Scientist: How can a minibinder fit a site where greasy side chains lie among charges of both signs? The target is a bacterial pleckstrin homology domain-containing protein from Thermoactinomyces.

Target: MMNEGEDAGKMEKNRVENSAKHWEQIQKWLYEGEETIYTYGLLLDMVVLTTRRIVLIDRTLFGREKGILSIPYSRIDSIGLYVKGFWNRAHVLEIRTKGKTYELEFKRGTDCQGVYRWLSCLICE

Starting binder: SRNFRSVGQIDDGIVRVLVKMKRSLRRRARGPVRVRITVTLTDRAGRTERIVRDGEVTRRPELFLLKAKDINDPNAPVTVRVESLDPDLQ

Co-folded model of the target and the binder:
């Protein structure tokens, strides 16, 4: 038996993308004039796209240290999207910079094509 | 458009549209450029919704938030068209 009028508000707590918690958390790290475009929850981390940079926020399992890494879009050499793991079940976004290549593994249900499209617009001249 | 790069995505009834000037326009523009943004949403039943917003784009990427009236499907395709309203920058 299906309830097509089900309250969408009950599903907001499980959002992988644009959660209110993540939007609130990123605000203290933004500078004047910088705007949040999208947030993505990772298994242990969060990725934020802003109008100027991609921000990776890392939480340790112990909660004793947190790290934040910003990659300005102008410092990104290339982006790639691929699948890995058994049965090709994990979507990985590769962000290549001069000094390091980052691999971001997204939660299931994340709109990885959307992330790629946002970044494509942001990094191309 | 040949002057702008754009991308849009709907989430929770809000269409987020990013617009930035391509390099060729940035070199020609002396300040903000007035634009008309046309967003087309298509749901799975083939119904469409069209949203038009006029605004300004500077040399930095600009984010526009547009409220969808009828379509709230998070997977609805979003098509964005951006046109300069400045006749010299068509």
């Amino acid at each position: 038996m299906m309830n097509e009028g089900e309250d969408a508000g009950k599903m907001e707590k499980n959002r992988v993308e644009n959660s209110a918690k993540h939007w609130e958390q990123i605000q203290k790290w933004l500078y004047e004039g910088e705007e949040t475009i999208y947030t993505y929850g990772l298994l242990l981390d969060m990725v934020v796209l802003t109008t100027r940079r991609i921000v990776l926020i890392d939480r340790t399992l112990f909660g004793r240290e947190k790290g934040i890494l910003s990659i300005p879009y102008s410092r990104i050499d290339s982006i790639g999207l691929y699948v890995k793991g058994f049965w090709n079940r994990a979507h990985v976004l590769e962000i290549r910079t001069k000094g390091k290549t980052y691999e971001l593994e997204f939660k299931r249900g994340t709109d990885c094509q959307g992330v790629y499209r946002w970044l494509s617009c942001l990094i191309c001249e | 458009s040949r002057n702008f790069r754009s991308v849009g995505q709907i989430d929770d009834g809000i269409v987020r549209v990013l617009v930035k000037m391509k390099r060729s326009l940035r070199r020609r523009a002396r300040g903000p450029v007035r634009v008309r943004i046309t967003v087309t949403l298509t749901d799975r039943a083939g119904r469409t919704e069209r949203i038009v917003r006029d605004g300004e784009v500077t040399r930095r990427p600009e984010l526009f938030l547009l409220k969808a009236k009828d379509i709230n499907d998070p997977n609805a395709p979003v098509t964005v068209r951006v046109e300069s309203l400045d006749p010299d920058l068509q």

Colleague: Water competes for every polar group, so burying one without a partner is costly. All structures and binding outcomes here are computed, not measured.

Scientist: The first mutant swaps the binder's arginine 5 to lysine and arginine 26 to glutamate. Arg5, on the first strand, lies against the target's Cys124 and Glu125, while helical Arg26 forms a salt bridge with Glu125.

Colleague: Predicted binding is weaker. Lys5 finds other backbone partners, but Glu26 has no lasting contact, so the lost bridge may matter. The start remains the working design.

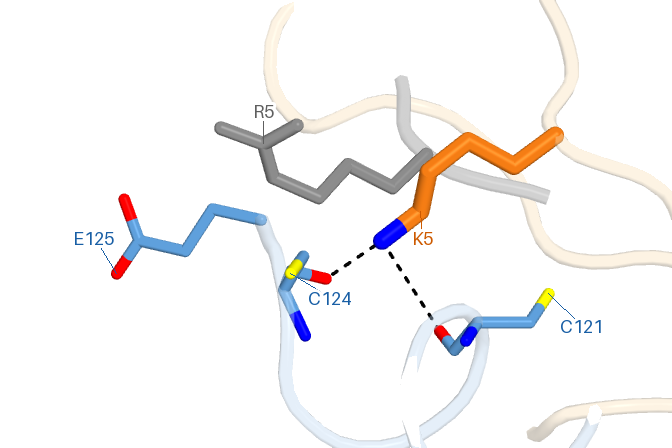
Arginine 5 to lysine near Cys121, Cys124 and Glu125, with the old side chain gray, the new orange and target residues blue. These views use one predicted model apiece and draw its polar contacts as dashes; the text follows the consensus of the predictions, so the two can differ.

Scientist: What about arginine 60 to glutamate and leucine 65 to arginine? Arg60, in a loop, sits against the target's like-charged Arg52; Leu65, on the fifth strand, has no regular partner.

Colleague: Predicted affinity rises, and this becomes the working design. Glu60 forms a salt bridge with Arg52, and Arg65 another with the target's Glu35. Relieving repulsion and adding a charge pair could both help.

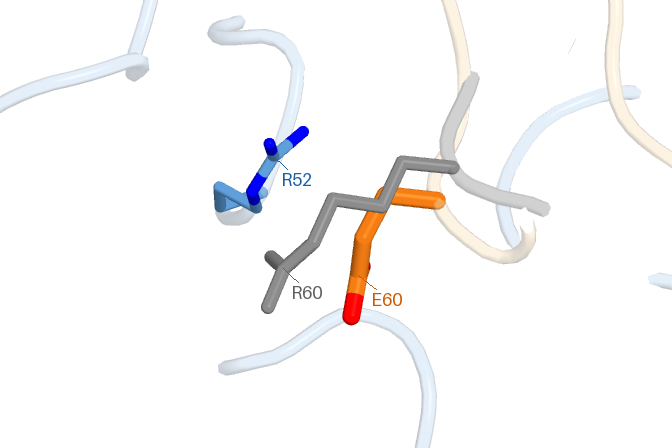
Arginine 60 to glutamate beside the target's Arg52.

Scientist: Next come lysine 20 to glutamine and arginine 23 to phenylalanine. Lys20, on the second strand, hydrogen-bonds to the target's backbone at Cys121, Leu122 and Cys124; helical Arg23 rests on Glu125.

Colleague: It is expected to be a much weaker binder, with no reliable placement on the target. Both swaps remove positive charge near the target's acidic terminus, a possible cause.

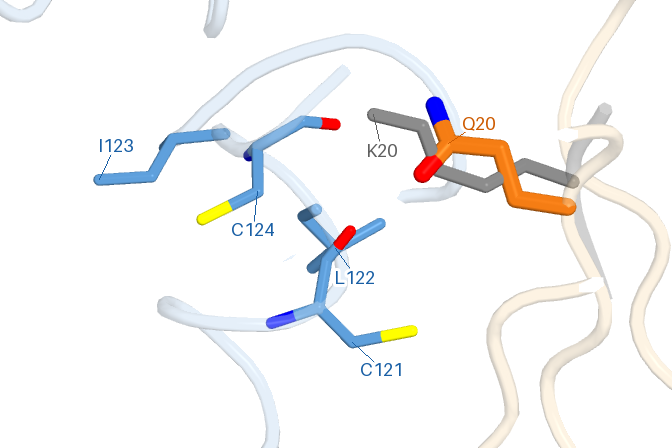
Lysine 20 to glutamine near the target's Cys121 through Cys124.

Scientist: And lysine 20 to tyrosine with glutamate 60 to tyrosine? Those residues provide the backbone bonds and the Arg52 bridge.

Colleague: Predicted affinity falls sharply, and again the binding arrangement is uncertain. Neutral rings probably cannot replace these two charges.

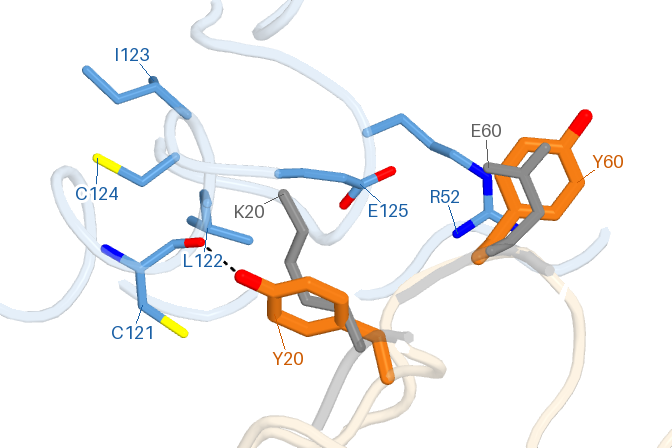
Lysine 20 and glutamate 60 to tyrosine, with the target's Arg52 and Cys121 through Glu125.

Scientist: Consider arginine 5 to methionine and valine 78 to glutamine. Arg5 bonds to Glu125's backbone, and Val78, on the sixth strand, grazes the target's Arg117.

Colleague: That underperforms in silico. Gln78 still grazes Arg117, and Met5 keeps the packing but loses the hydrogen bond. The binder's Gln9 also loses bonds to the target's Tyr38 and Trp118, so the cost may be spread out.

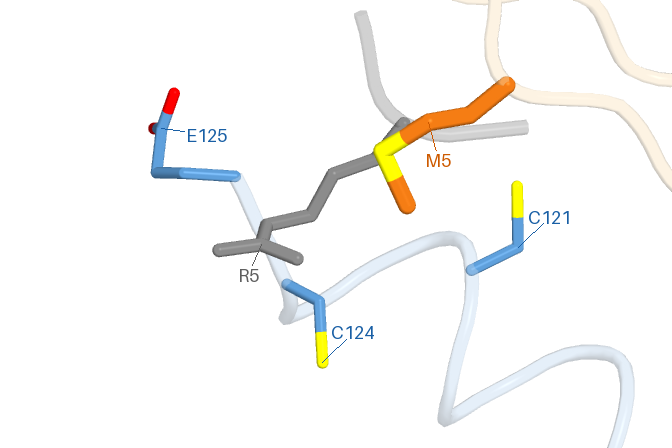
Arginine 5 to methionine near the target's Cys121, Cys124 and Glu125.

Scientist: How about aspartate 12 to glycine and proline 77 to arginine, loop positions without persistent target contacts?

Colleague: Predicted binding is about unchanged, so the working design stays. Neither replacement engages the target, which may explain the tolerance.

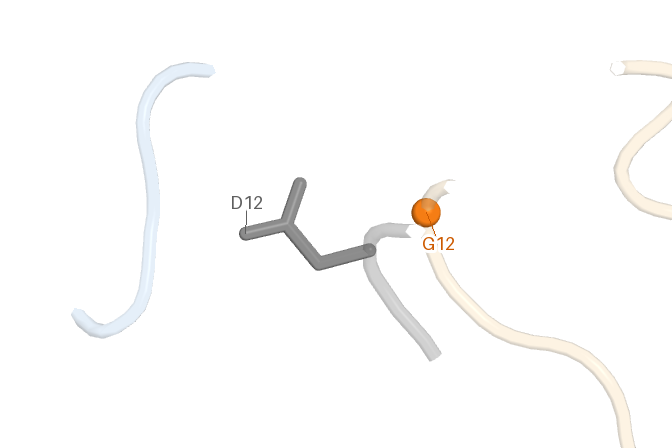
Aspartate 12 to glycine, with no target residue near enough to draw.

Scientist: Now valine 7 to glutamine and lysine 20 to methionine. Val7, on the first strand, nestles against the target's Arg117, Trp118 and Cys121, while Lys20 bonds to the backbone nearby.

Colleague: Predicted binding is far weaker. Gln7 puts a polar amide against a largely greasy patch, and Met20 packs without making the hydrogen bonds. Either could be responsible.

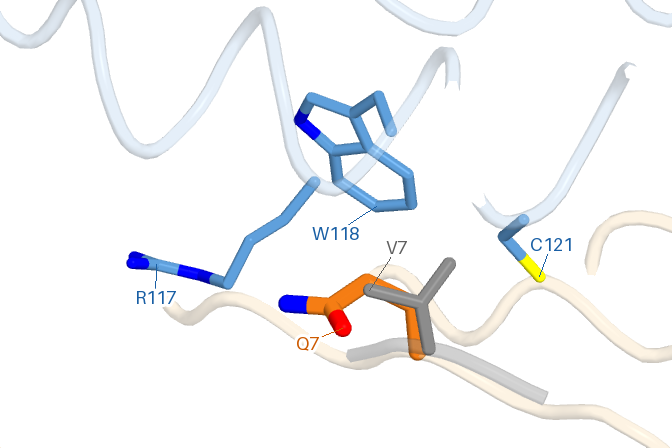
Valine 7 to glutamine against the target's Arg117, Trp118 and Cys121.

Scientist: Take arginine 16 to leucine and leucine 63 to aspartate. These strand residues touch the target's Trp118 and Ile37, respectively.

Colleague: The mutant is expected to be a weaker binder, and it sits differently. Leu16 contacts Tyr38 and Trp118, but Asp63 leaves Ile37 and lies near the target's Glu35, where repulsion seems likely.

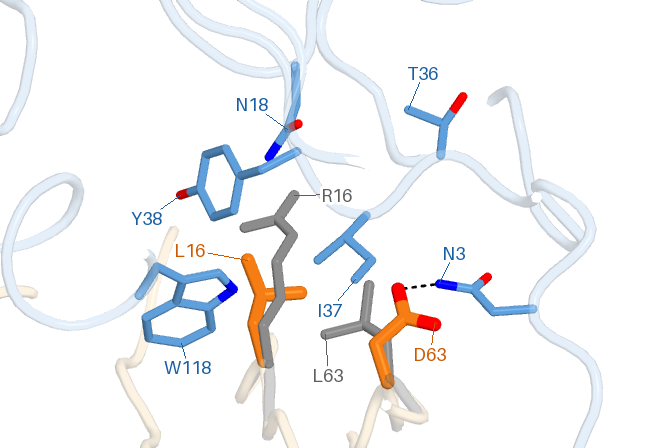
Arginine 16 to leucine and leucine 63 to aspartate near the target's Ile37, Tyr38 and Trp118, with the old binder overlaid on the new pose.

Scientist: What of glutamate 60 and leucine 63, both to phenylalanine? Glu60 pairs with Arg52, and Leu63 covers Ile37.

Colleague: It underperforms badly in silico. Phe63 reaches Trp118 as well as Ile37, but Phe60 only leans on Arg52, and the binder's Pro61 loses its backbone bond to that arginine. Added packing apparently cannot repay those losses.

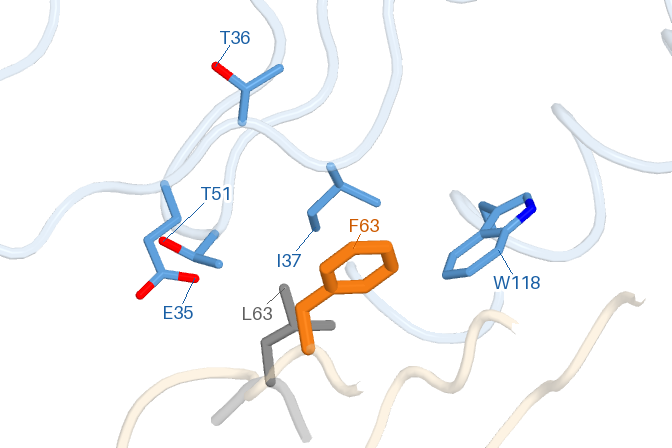
Leucine 63 to phenylalanine near the target's Glu35, Ile37 and Trp118.

Scientist: Then lysine 22 to alanine and valine 78 to aspartate? Lys22, in a loop, just brushes Glu125, as Val78 does Arg117.

Colleague: Predicted affinity falls. Both light contacts vanish, and Arg5 comes off the target's Cys124. A more negative binder may suit Glu125 less, though the contacts explain little.

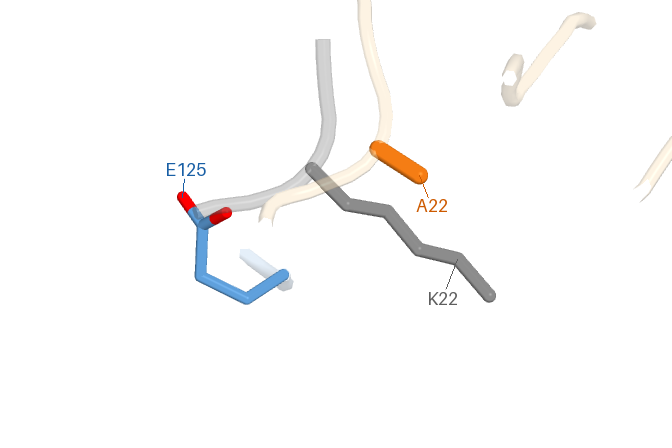
Lysine 22 to alanine near the target's Glu125.

Scientist: Suppose we take valine 7 to isoleucine and glycine 55 to alanine. Val7 meets Arg117, Trp118 and Cys121; Gly55, on the fourth strand, has no stable target contact.

Colleague: This outperforms the working design in silico and replaces it. Ile7 keeps those neighbors, perhaps filling the space better, and Arg16 gains a bond to the target's Ile37 backbone. Ala55 stays off the interface but might steady the fold, so neither swap gets sole credit.

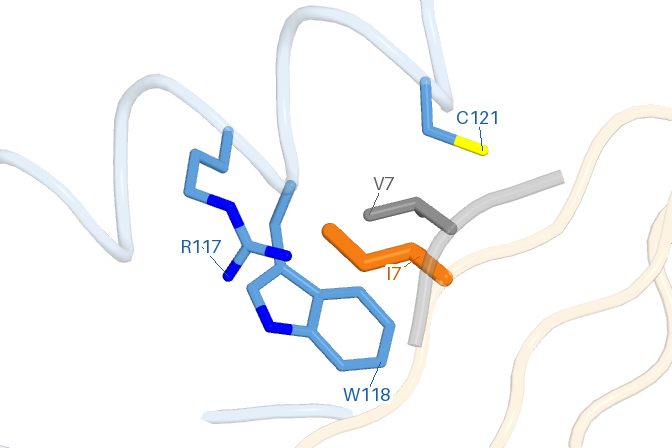
Valine 7 to isoleucine against the target's Arg117, Trp118 and Cys121.

Scientist: What follows from serine 6 to threonine and isoleucine 7 to phenylalanine? Ser6 skims Cys121, beside the patch Ile7 occupies.

Colleague: Predicted binding is weaker. Both keep their partners, but Arg5, Arg16 and Lys20 of the binder each lose some packing. The ring may be nudging the strands out of place.

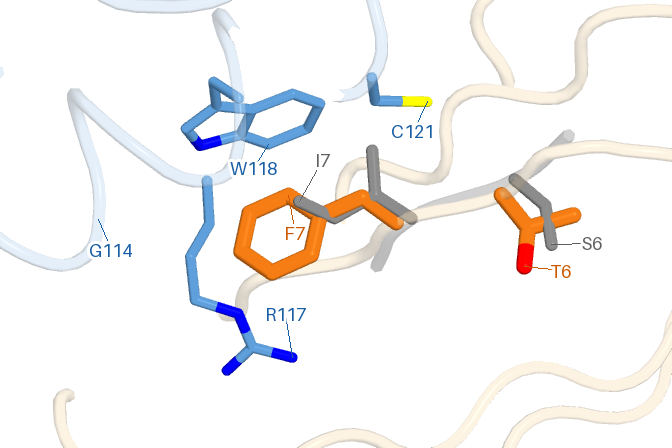
Isoleucine 7 to phenylalanine and serine 6 to threonine near the target's Gly114, Arg117, Trp118 and Cys121.

Scientist: And lysine 20 to isoleucine with arginine 23 to lysine? Lys20 holds the target's backbone, and Arg23 now forms a salt bridge with Glu125.

Colleague: A weaker binder is expected. Ile20 touches Cys121 but has no side-chain donor, and Lys23 lets go of Glu125 despite its charge. Both losses probably count.

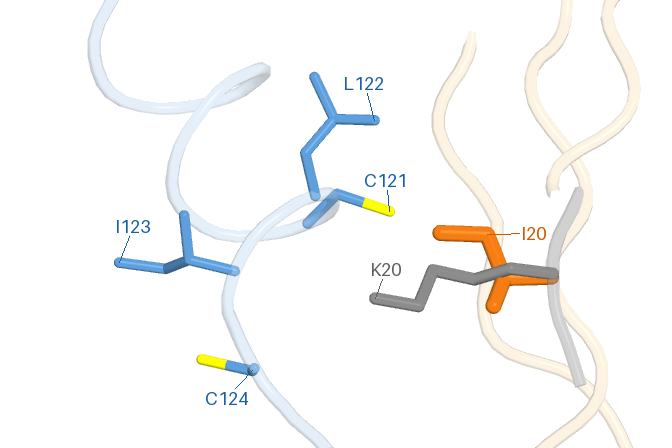
Lysine 20 to isoleucine near the target's Cys121 through Cys124.

Scientist: How do aspartate 11 to asparagine and glutamate 60 to aspartate fare? Asp11, on the first strand, hydrogen-bonds to Tyr38, and Glu60 bridges to Arg52.

Colleague: Predicted affinity holds about level, and the working design stands. Both interactions survive, suggesting that position 11 needs no charge and position 60 accepts either acid.

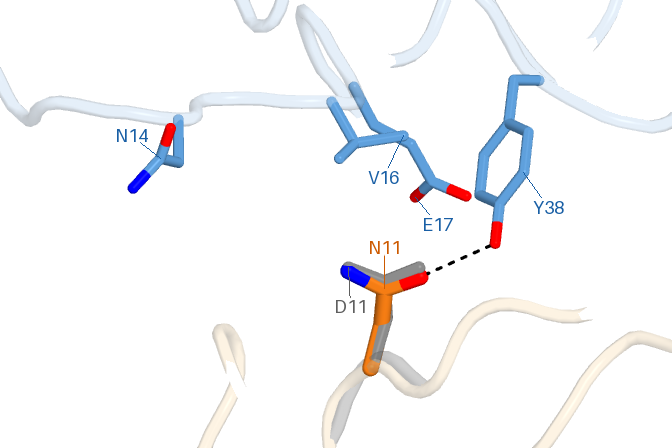
Aspartate 11 to asparagine near the target's Asn14 and Tyr38.

Scientist: What about arginine 5 to glutamine and leucine 18 to serine? Arg5 lies on Cys124 and Glu125; Leu18, on the second strand, contacts the target's Trp118 and Leu122.

Colleague: Predicted affinity drops steeply. Gln5 touches only Cys121, and Ser18 only Trp118. The mutant likely suffers from losing both polar anchoring and hydrophobic cover.

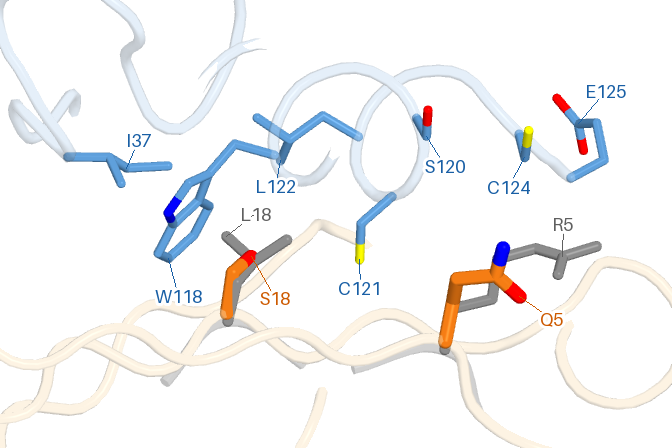
Arginine 5 to glutamine and leucine 18 to serine near the target's Trp118, Cys121, Leu122 and Glu125.

Scientist: And isoleucine 7 to tryptophan with arginine 23 to isoleucine? Ile7 sits by Trp118, and Arg23 pairs with Glu125.

Colleague: Predicted binding is much weaker. Trp7 retains the same neighbors, but Ile23 hardly reaches Glu125, and Lys20 loses its hold on Cys121. Crowding and the missing salt bridge are both plausible causes.

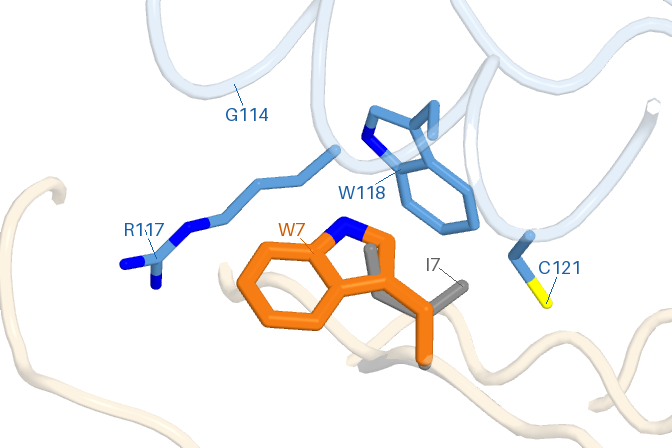
Isoleucine 7 to tryptophan near the target's Gly114, Arg117, Trp118 and Cys121.

Scientist: Which design comes out best overall?

Colleague: The one carrying Ile7, Ala55, Glu60 and Arg65. It is expected to be a far stronger binder than the start, with a confidently modelled interface.

Final binder: SRNFRSIGQIDDGIVRVLVKMKRSLRRRARGPVRVRITVTLTDRAGRTERIVRDAEVTREPELFRLKAKDINDPNAPVTVRVESLDPDLQ

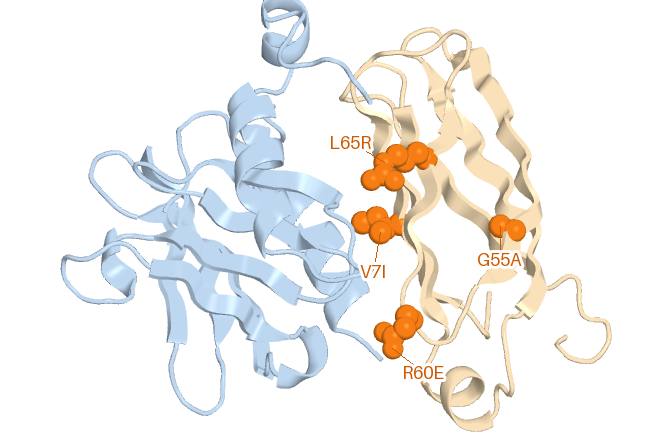
The final complex, with target pale blue, binder pale orange and side chains changed from the start as orange spheres.

Scientist: So what does this target want from a binder?

Colleague: Swaps came in pairs, so each position's role is inferred. The predictions favor medium-sized aliphatic side chains on the greasy surface: Ile7 and Leu18 against the target's Trp118, and Leu63 against its Ile37. Around them, the binder's Gln9 and Asp11 hydrogen-bond to Tyr38, and Arg16 to Ile37's backbone.

At the edges they favor matched charges: Arg5, Lys20 and Arg23 facing the target's Cys121 through Glu125, an acid at 60 facing Arg52, and Arg65 facing Glu35. They disfavor aromatic or polar side chains at 7, serine at 18, an acid at 63, uncharged residues at 60 and any tested replacement of Lys20.